Designing a minibinder against a DUF1428 domain protein

This site on a DUF1428 domain-containing protein from Pseudomonadota mixes aromatic and methionine side chains with charged helical surface and a loop rich in polar groups. A binder has to cover the greasy parts while compensating any polar group it strips of water.

The target sequence is: MAYIDGVLVPVPVAEQENYAAWTARVSPLFLEYGATRVFDGWGDDIKDGKINDMRTAVVAAQQENVVFSWIEWPSKAVRDEGWEKLMADPRMNESGQPPFDGTRMIFGGFAPIVDISIKNGNPS

The starting design, a 73-residue helical minibinder, is: MTEEQKKKLERALSAFEKNMEPIFKEDPEIKKAFDNMDLSKESVEKFFEKLYEKYPGINPLFSGYFYNLFDDQ

All structures here, and all verdicts on whether an edit helps, hurts or leaves binding alone, are computed rather than measured. Each variant is built on and compared with the working design, the best so far, and only improvements carry forward. Edited residues belong to the binder, and the partners they touch belong to the target.

Asn19, on the binder's first helix, lies against the target's Met87 and Ala88 and hydrogen-bonds to Asn93 and the backbone of Met87 and Asp89. If Asn19Glu were made, binding would probably be severely compromised. No reliable pose emerges. Glutamate's side chain cannot donate hydrogen bonds, and its charge likely sits badly beside backbone carbonyls.

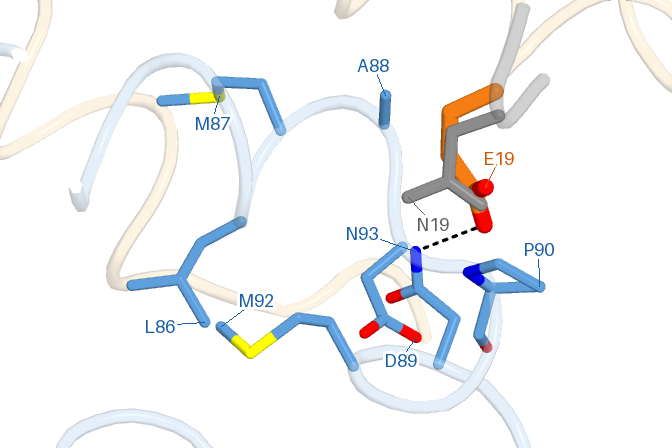
Asn19Glu, with the old side chain gray, the new one orange, and target residues including Met87, Asp89 and Asn93 blue. Each close-up shows one of several predicted models, with close polar atoms joined by dashes; the text follows the consensus of the predictions, so the two can differ.

Asn19Phe alters the same asparagine, while Leu61Lys replaces a fourth-helix leucine nestled against Phe30, Trp83, Met105 and Phe107. This variant is predicted to lose a great deal of affinity, and its placement is uncertain. Either removing the amide or burying a charge among hydrophobic residues could be responsible.

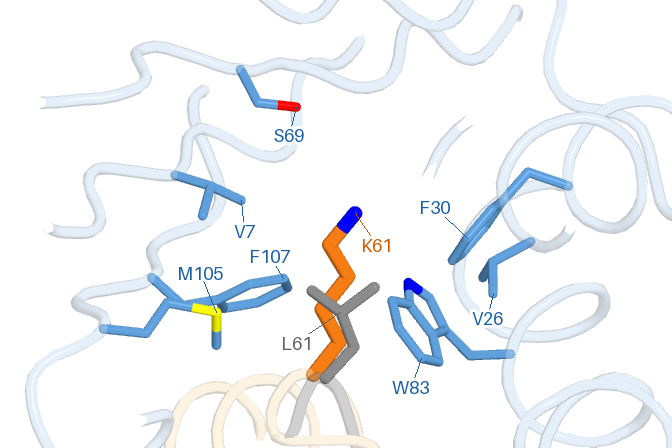
Leu61Lys among the target's Phe30, Trp83, Met105 and Phe107.

Pro56, in a binder loop, rests on Gln97. When Pro56Phe is introduced, the modelled complex is weaker, with no dependable geometry. Proline's rigidity may help shape this loop.

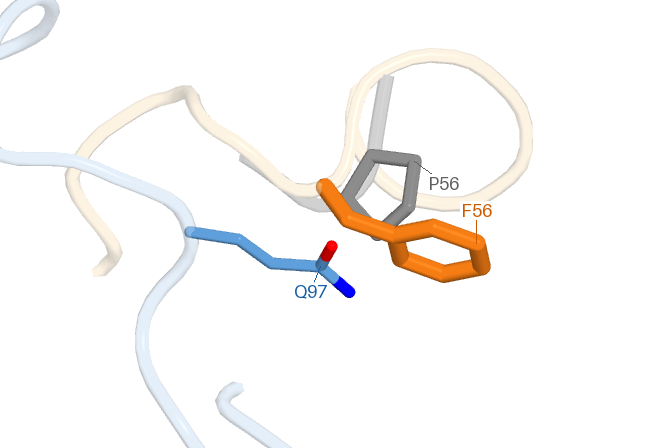
Pro56Phe beside the target's Gln97.

Arg11 leans on Glu84 and forms a salt bridge with it. If Arg11Asn were made, binding would probably be much the same. Asparagine still touches Glu84, although the bridge goes, as does the contact between binder Asn59 and target Trp22. The charge pair seems dispensable, but without a gain arginine stays.

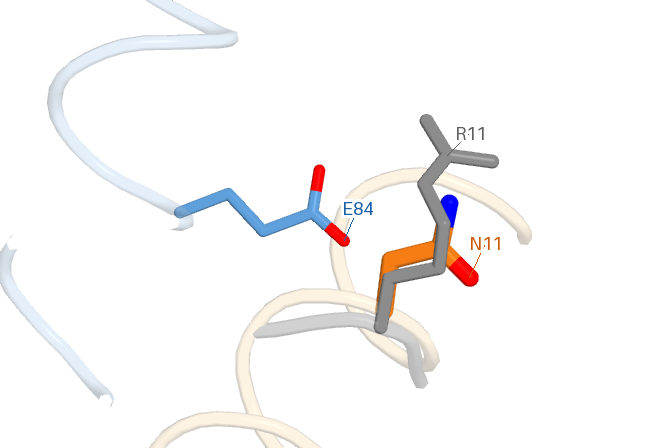
Arg11Asn beside the target's Glu84.

Pro60, early in the fourth helix, fits against Trp22, Pro98, Phe100, Gly102 and Met105. The Pro60Tyr variant is expected to lose affinity heavily. It cannot be placed with confidence, plausibly because tyrosine overfills a space suited to a compact ring.

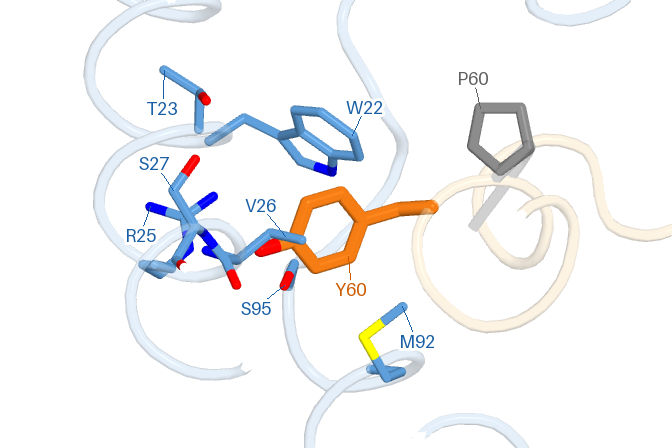
Pro60Tyr laid onto the earlier design's pose, near the target's Trp22, Val26 and Met92.

Phe16 contacts Met87 from the first helix. When Phe16Ile is introduced, the predicted complex is weaker and its arrangement unresolved. Isoleucine branches close to the backbone, which may suit this helical position poorly.

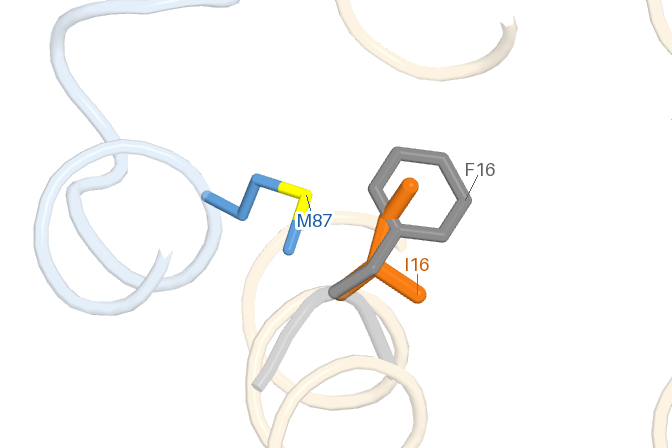
Phe16Ile beside the target's Met87.

Phe66 meets the same Met87 from the fourth helix. If Phe66Met were made, binding would probably be improved, so this edit enters the working design. The partner is still Met87, and a flexible side chain may simply settle against it better than a rigid ring.

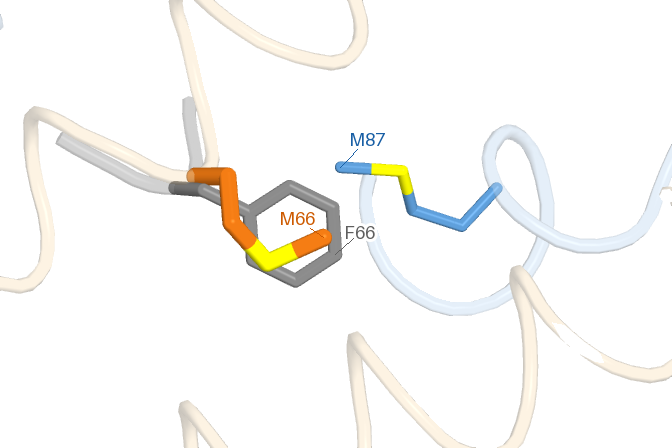
Phe66Met beside the target's Met87.

Leu61 now touches Phe30, Trp83 and Met105. The Leu61Tyr variant roughly keeps its predicted affinity, and leucine stays. Tyrosine retains those partners and also reaches Val7, Trp22, Val26 and Phe107. The pocket appears to have room, though the cost of burying a hydroxyl may offset the extra contact.

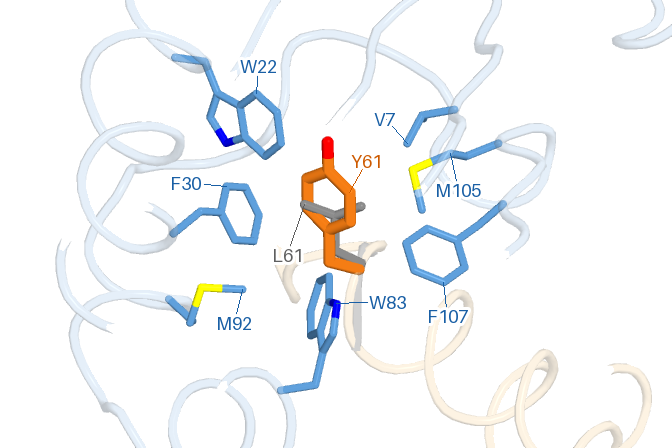
Leu61Tyr among the target's Trp22, Phe30, Trp83 and Phe107.

Phe62 lies against Met87, Met92 and Asn93, and Tyr65 against Arg79, Trp83, Met87 and Phe107. When Phe62Ile and Tyr65Phe are introduced together, the computed complex is about as tight as before, and neither is kept. Isoleucine holds both methionines but loses Asn93, while phenylalanine keeps all of tyrosine's partners, suggesting that the hydroxyl is not essential.

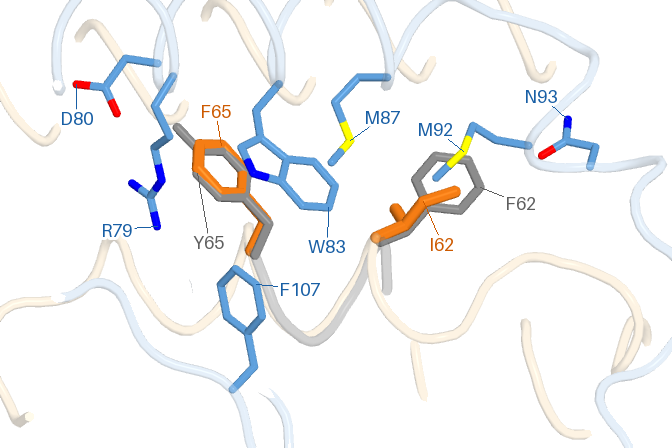
Phe62Ile and Tyr65Phe with the target's Arg79, Trp83, Met87 and Met92.

Pro56Thr, Asn59Val and Tyr65Ile replace the proline on Gln97, that same tyrosine, and a loop asparagine that touches Trp22 and hydrogen-bonds with Met92 and Asn93. If these edits were made, binding would probably suffer badly. There is no trustworthy pose to inspect; a distorted loop and a missing aromatic face are both plausible causes.

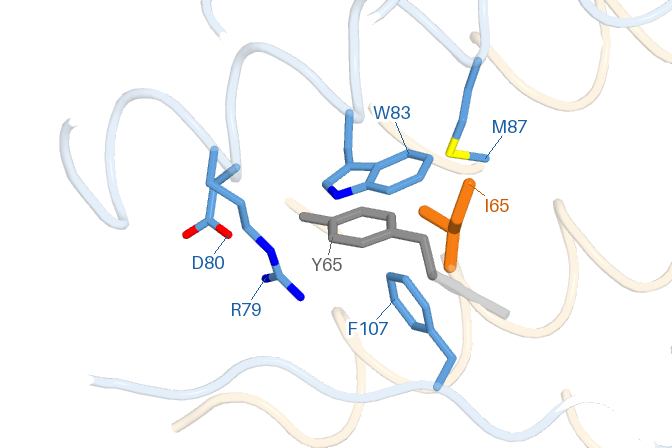
Tyr65Ile near the target's Arg79, Trp83, Met87 and Phe107.

Leu61Met changes the leucine facing Phe30, Trp83 and Met105. The variant is predicted to hold about the same affinity and is not adopted. Methionine meets the same partners, apparently an even hydrophobic exchange, while binder Tyr65 picks up a hydrogen bond to Asp80.

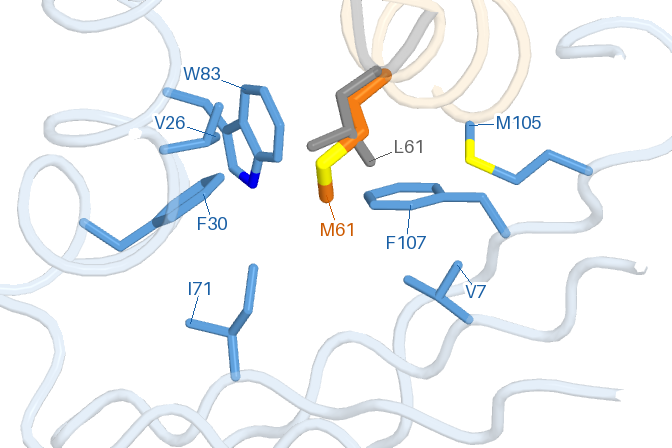
Leu61Met among the target's Phe30, Trp83 and Met105.

Lys8 pairs with Asp80 near the target's like-charged Lys76, Pro60 now touches Pro98, Phe100 and Gly102, and Leu61 occupies its pocket. When Lys8Gln, Pro60Arg and Leu61Gly are introduced, the modelled complex is far weaker and has no settled orientation. The lost salt bridge, bulky arginine and emptied pocket could each contribute.

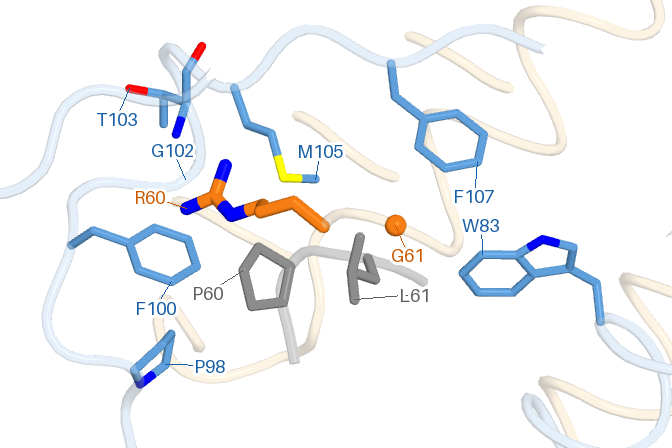
Pro60Arg and Leu61Gly near the target's Trp83, Pro98, Phe100 and Met105.

Tyr67, on the fourth helix, makes no lasting contact with the target. If Tyr67Leu were made, binding would probably be stronger, and the edit carries forward. Leucine has no steady partner either. Binder Tyr65 gains a hydrogen bond to Asp80, but that also appears with the neutral Leu61Met, so the contacts do not explain the improvement.

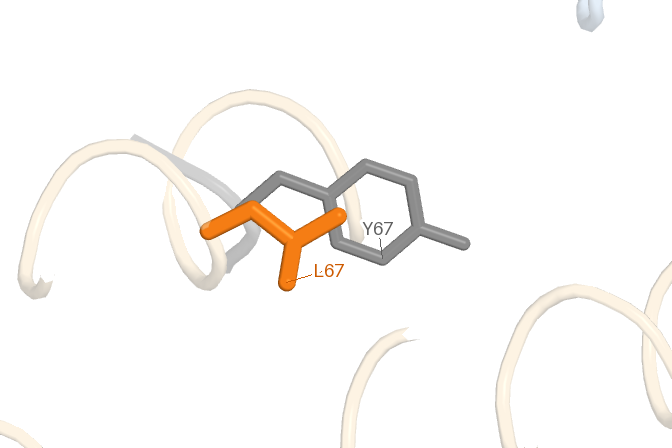
Tyr67Leu, with no target residue close enough to draw.

Phe16 rests on Met87, while Asn59 touches Met92, hydrogen-bonds to its backbone, and uses its own backbone to bond with Asn93. The variant with Phe16Leu and Asn59Ser gains predicted affinity and becomes the working design. Leucine keeps Met87, and serine keeps both partners but drops the hydrogen bond to Met92. Elsewhere some contacts lapse and others form, including a backbone hydrogen bond between binder Gly57 and target Glu94. Serine may let the loop reseat, and leucine may suit the helix better than isoleucine, but their effects cannot be separated.

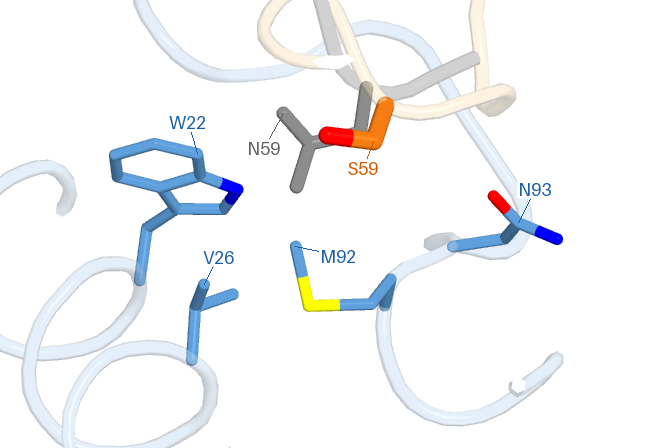
Asn59Ser near the target's Trp22, Met92 and Asn93.

Asn19 now touches Ala88 and bonds to Asn93 and the Met87 backbone, Phe62 covers Leu86, Met87 and Met92, and Gly64 grazes Phe107. When Asn19Gly, Phe62Leu and Gly64Ala are introduced, the predicted complex is weaker. Glycine manages only a backbone bond to Asn93, leucine loses Leu86, and alanine settles on Phe107. The losses at 19 and 62 likely outweigh anything the methyl adds.

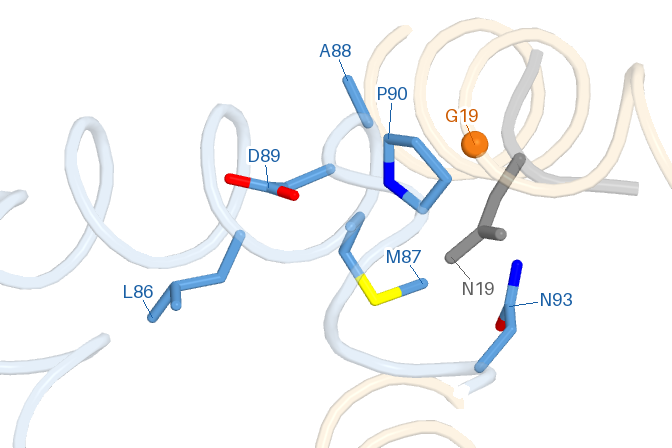
Asn19Gly near the target's Met87, Ala88 and Asn93.

Thr2 has no regular partner, Leu61 faces Phe30, Trp83 and Met105, and Gly64 only brushes Phe107. If Thr2Ser, Leu61Tyr and Gly64Ala were made, binding would probably improve, so all three are kept. Serine remains unengaged, tyrosine adds Trp22, Met92 and Phe107, and alanine also meets Phe107. Since tyrosine alone is neutral in an earlier design, any benefit from it may depend on alanine or the intervening edits; no single edit can take the credit.

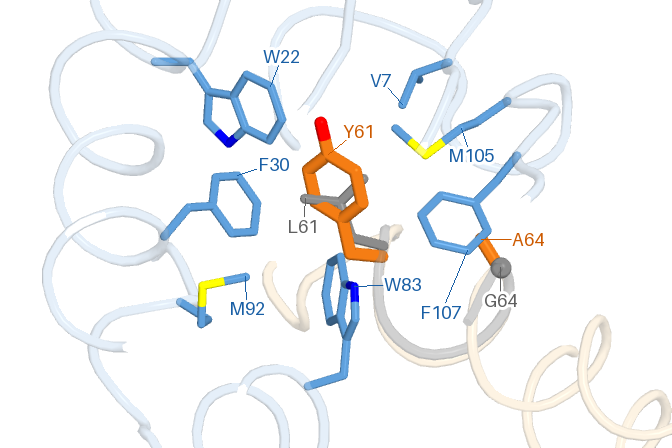
Leu61Tyr and Gly64Ala with the target's Trp22, Phe30, Trp83 and Phe107.

Lys8 still bridges to Asp80 near the target's Lys76, and Phe62 spans Leu86, Met87 and Met92. The variant with Lys8Arg and Phe62Leu is expected to lose affinity. Arginine keeps the bridge but approaches the target's Arg79 as well as Lys76, and leucine touches only Met87. Added repulsion, thinner packing or both could explain it.

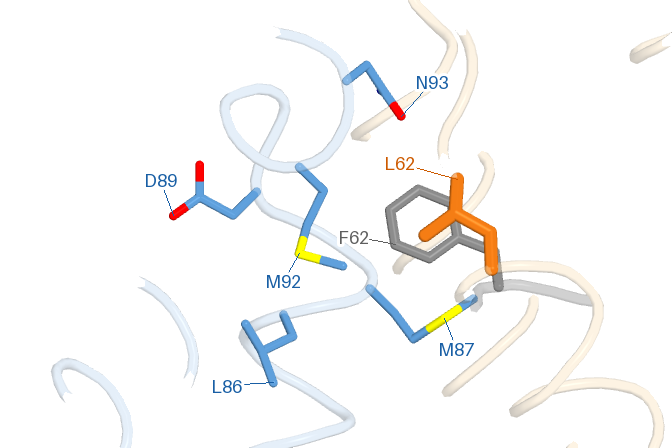
Phe62Leu near the target's Leu86, Met87 and Met92.

Ile58, in the binder loop, lies against Asn93. When Ile58Val is introduced, the computed complex is far weaker. Valine scarcely reaches Asn93, and the binder's Gly57, Pro60 and Ala15 lose contact with Glu94, Gly102 and Glu84 respectively. One extra carbon may therefore help seat the whole loop, and isoleucine stays.

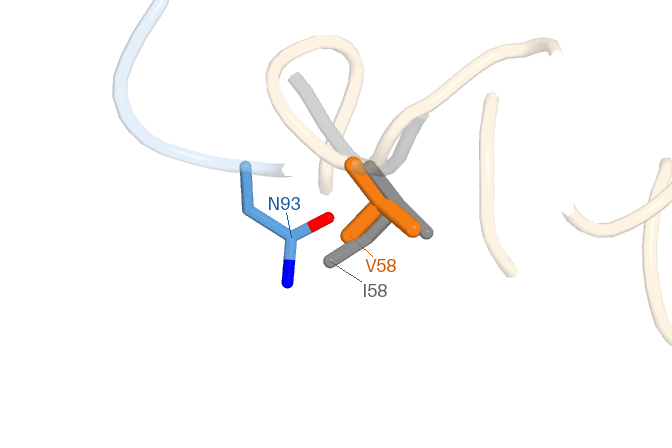
Ile58Val beside the target's Asn93.

The best design overall carries Thr2Ser, Phe16Leu, Asn59Ser, Leu61Tyr, Gly64Ala, Phe66Met and Tyr67Leu. It is predicted to bind far better than the start, with a confidently modelled interface.

Its sequence is: MSEEQKKKLERALSALEKNMEPIFKEDPEIKKAFDNMDLSKESVEKFFEKLYEKYPGISPYFSAYMLNLFDDQ

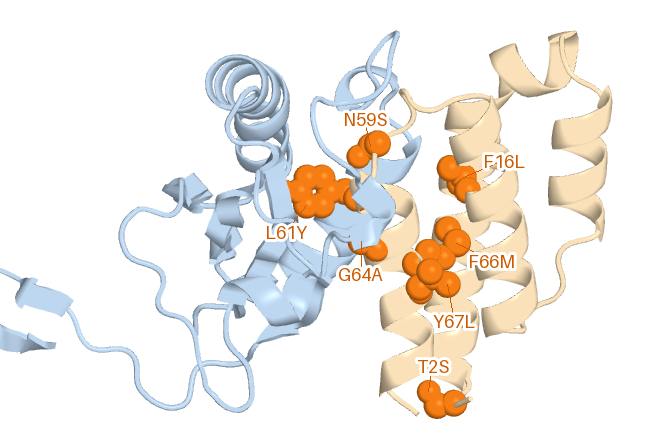
The final complex, with the target pale blue, the binder pale orange, and side chains that differ from the start as orange spheres.

The predictions favor a hydrophobic face on the binder's fourth helix: compact proline at 60, a large uncharged side chain at 61 against the target's Phe30, Trp83 and Met105, and phenylalanine at 62, although isoleucine is tolerated there in one pairing. The best combination puts Tyr61 beside Ala64 and keeps an aromatic ring at 65. Around the target's Met87, it uses methionine at 66 and leucine at 16, while leucine at 67 helps without a steady contact.

Along the target's loop, the predictions favor the hydrogen-bonding amide of binder Asn19 and a binder loop retaining Pro56 and Ile58, with a small polar residue at 59. The salt bridge from 11 appears optional. They argue against replacing Asn19, putting bulk at 60, shortening 58 or placing isoleucine at 16, and, from combined edits only, against lysine or glycine at 61 and leucine at 62.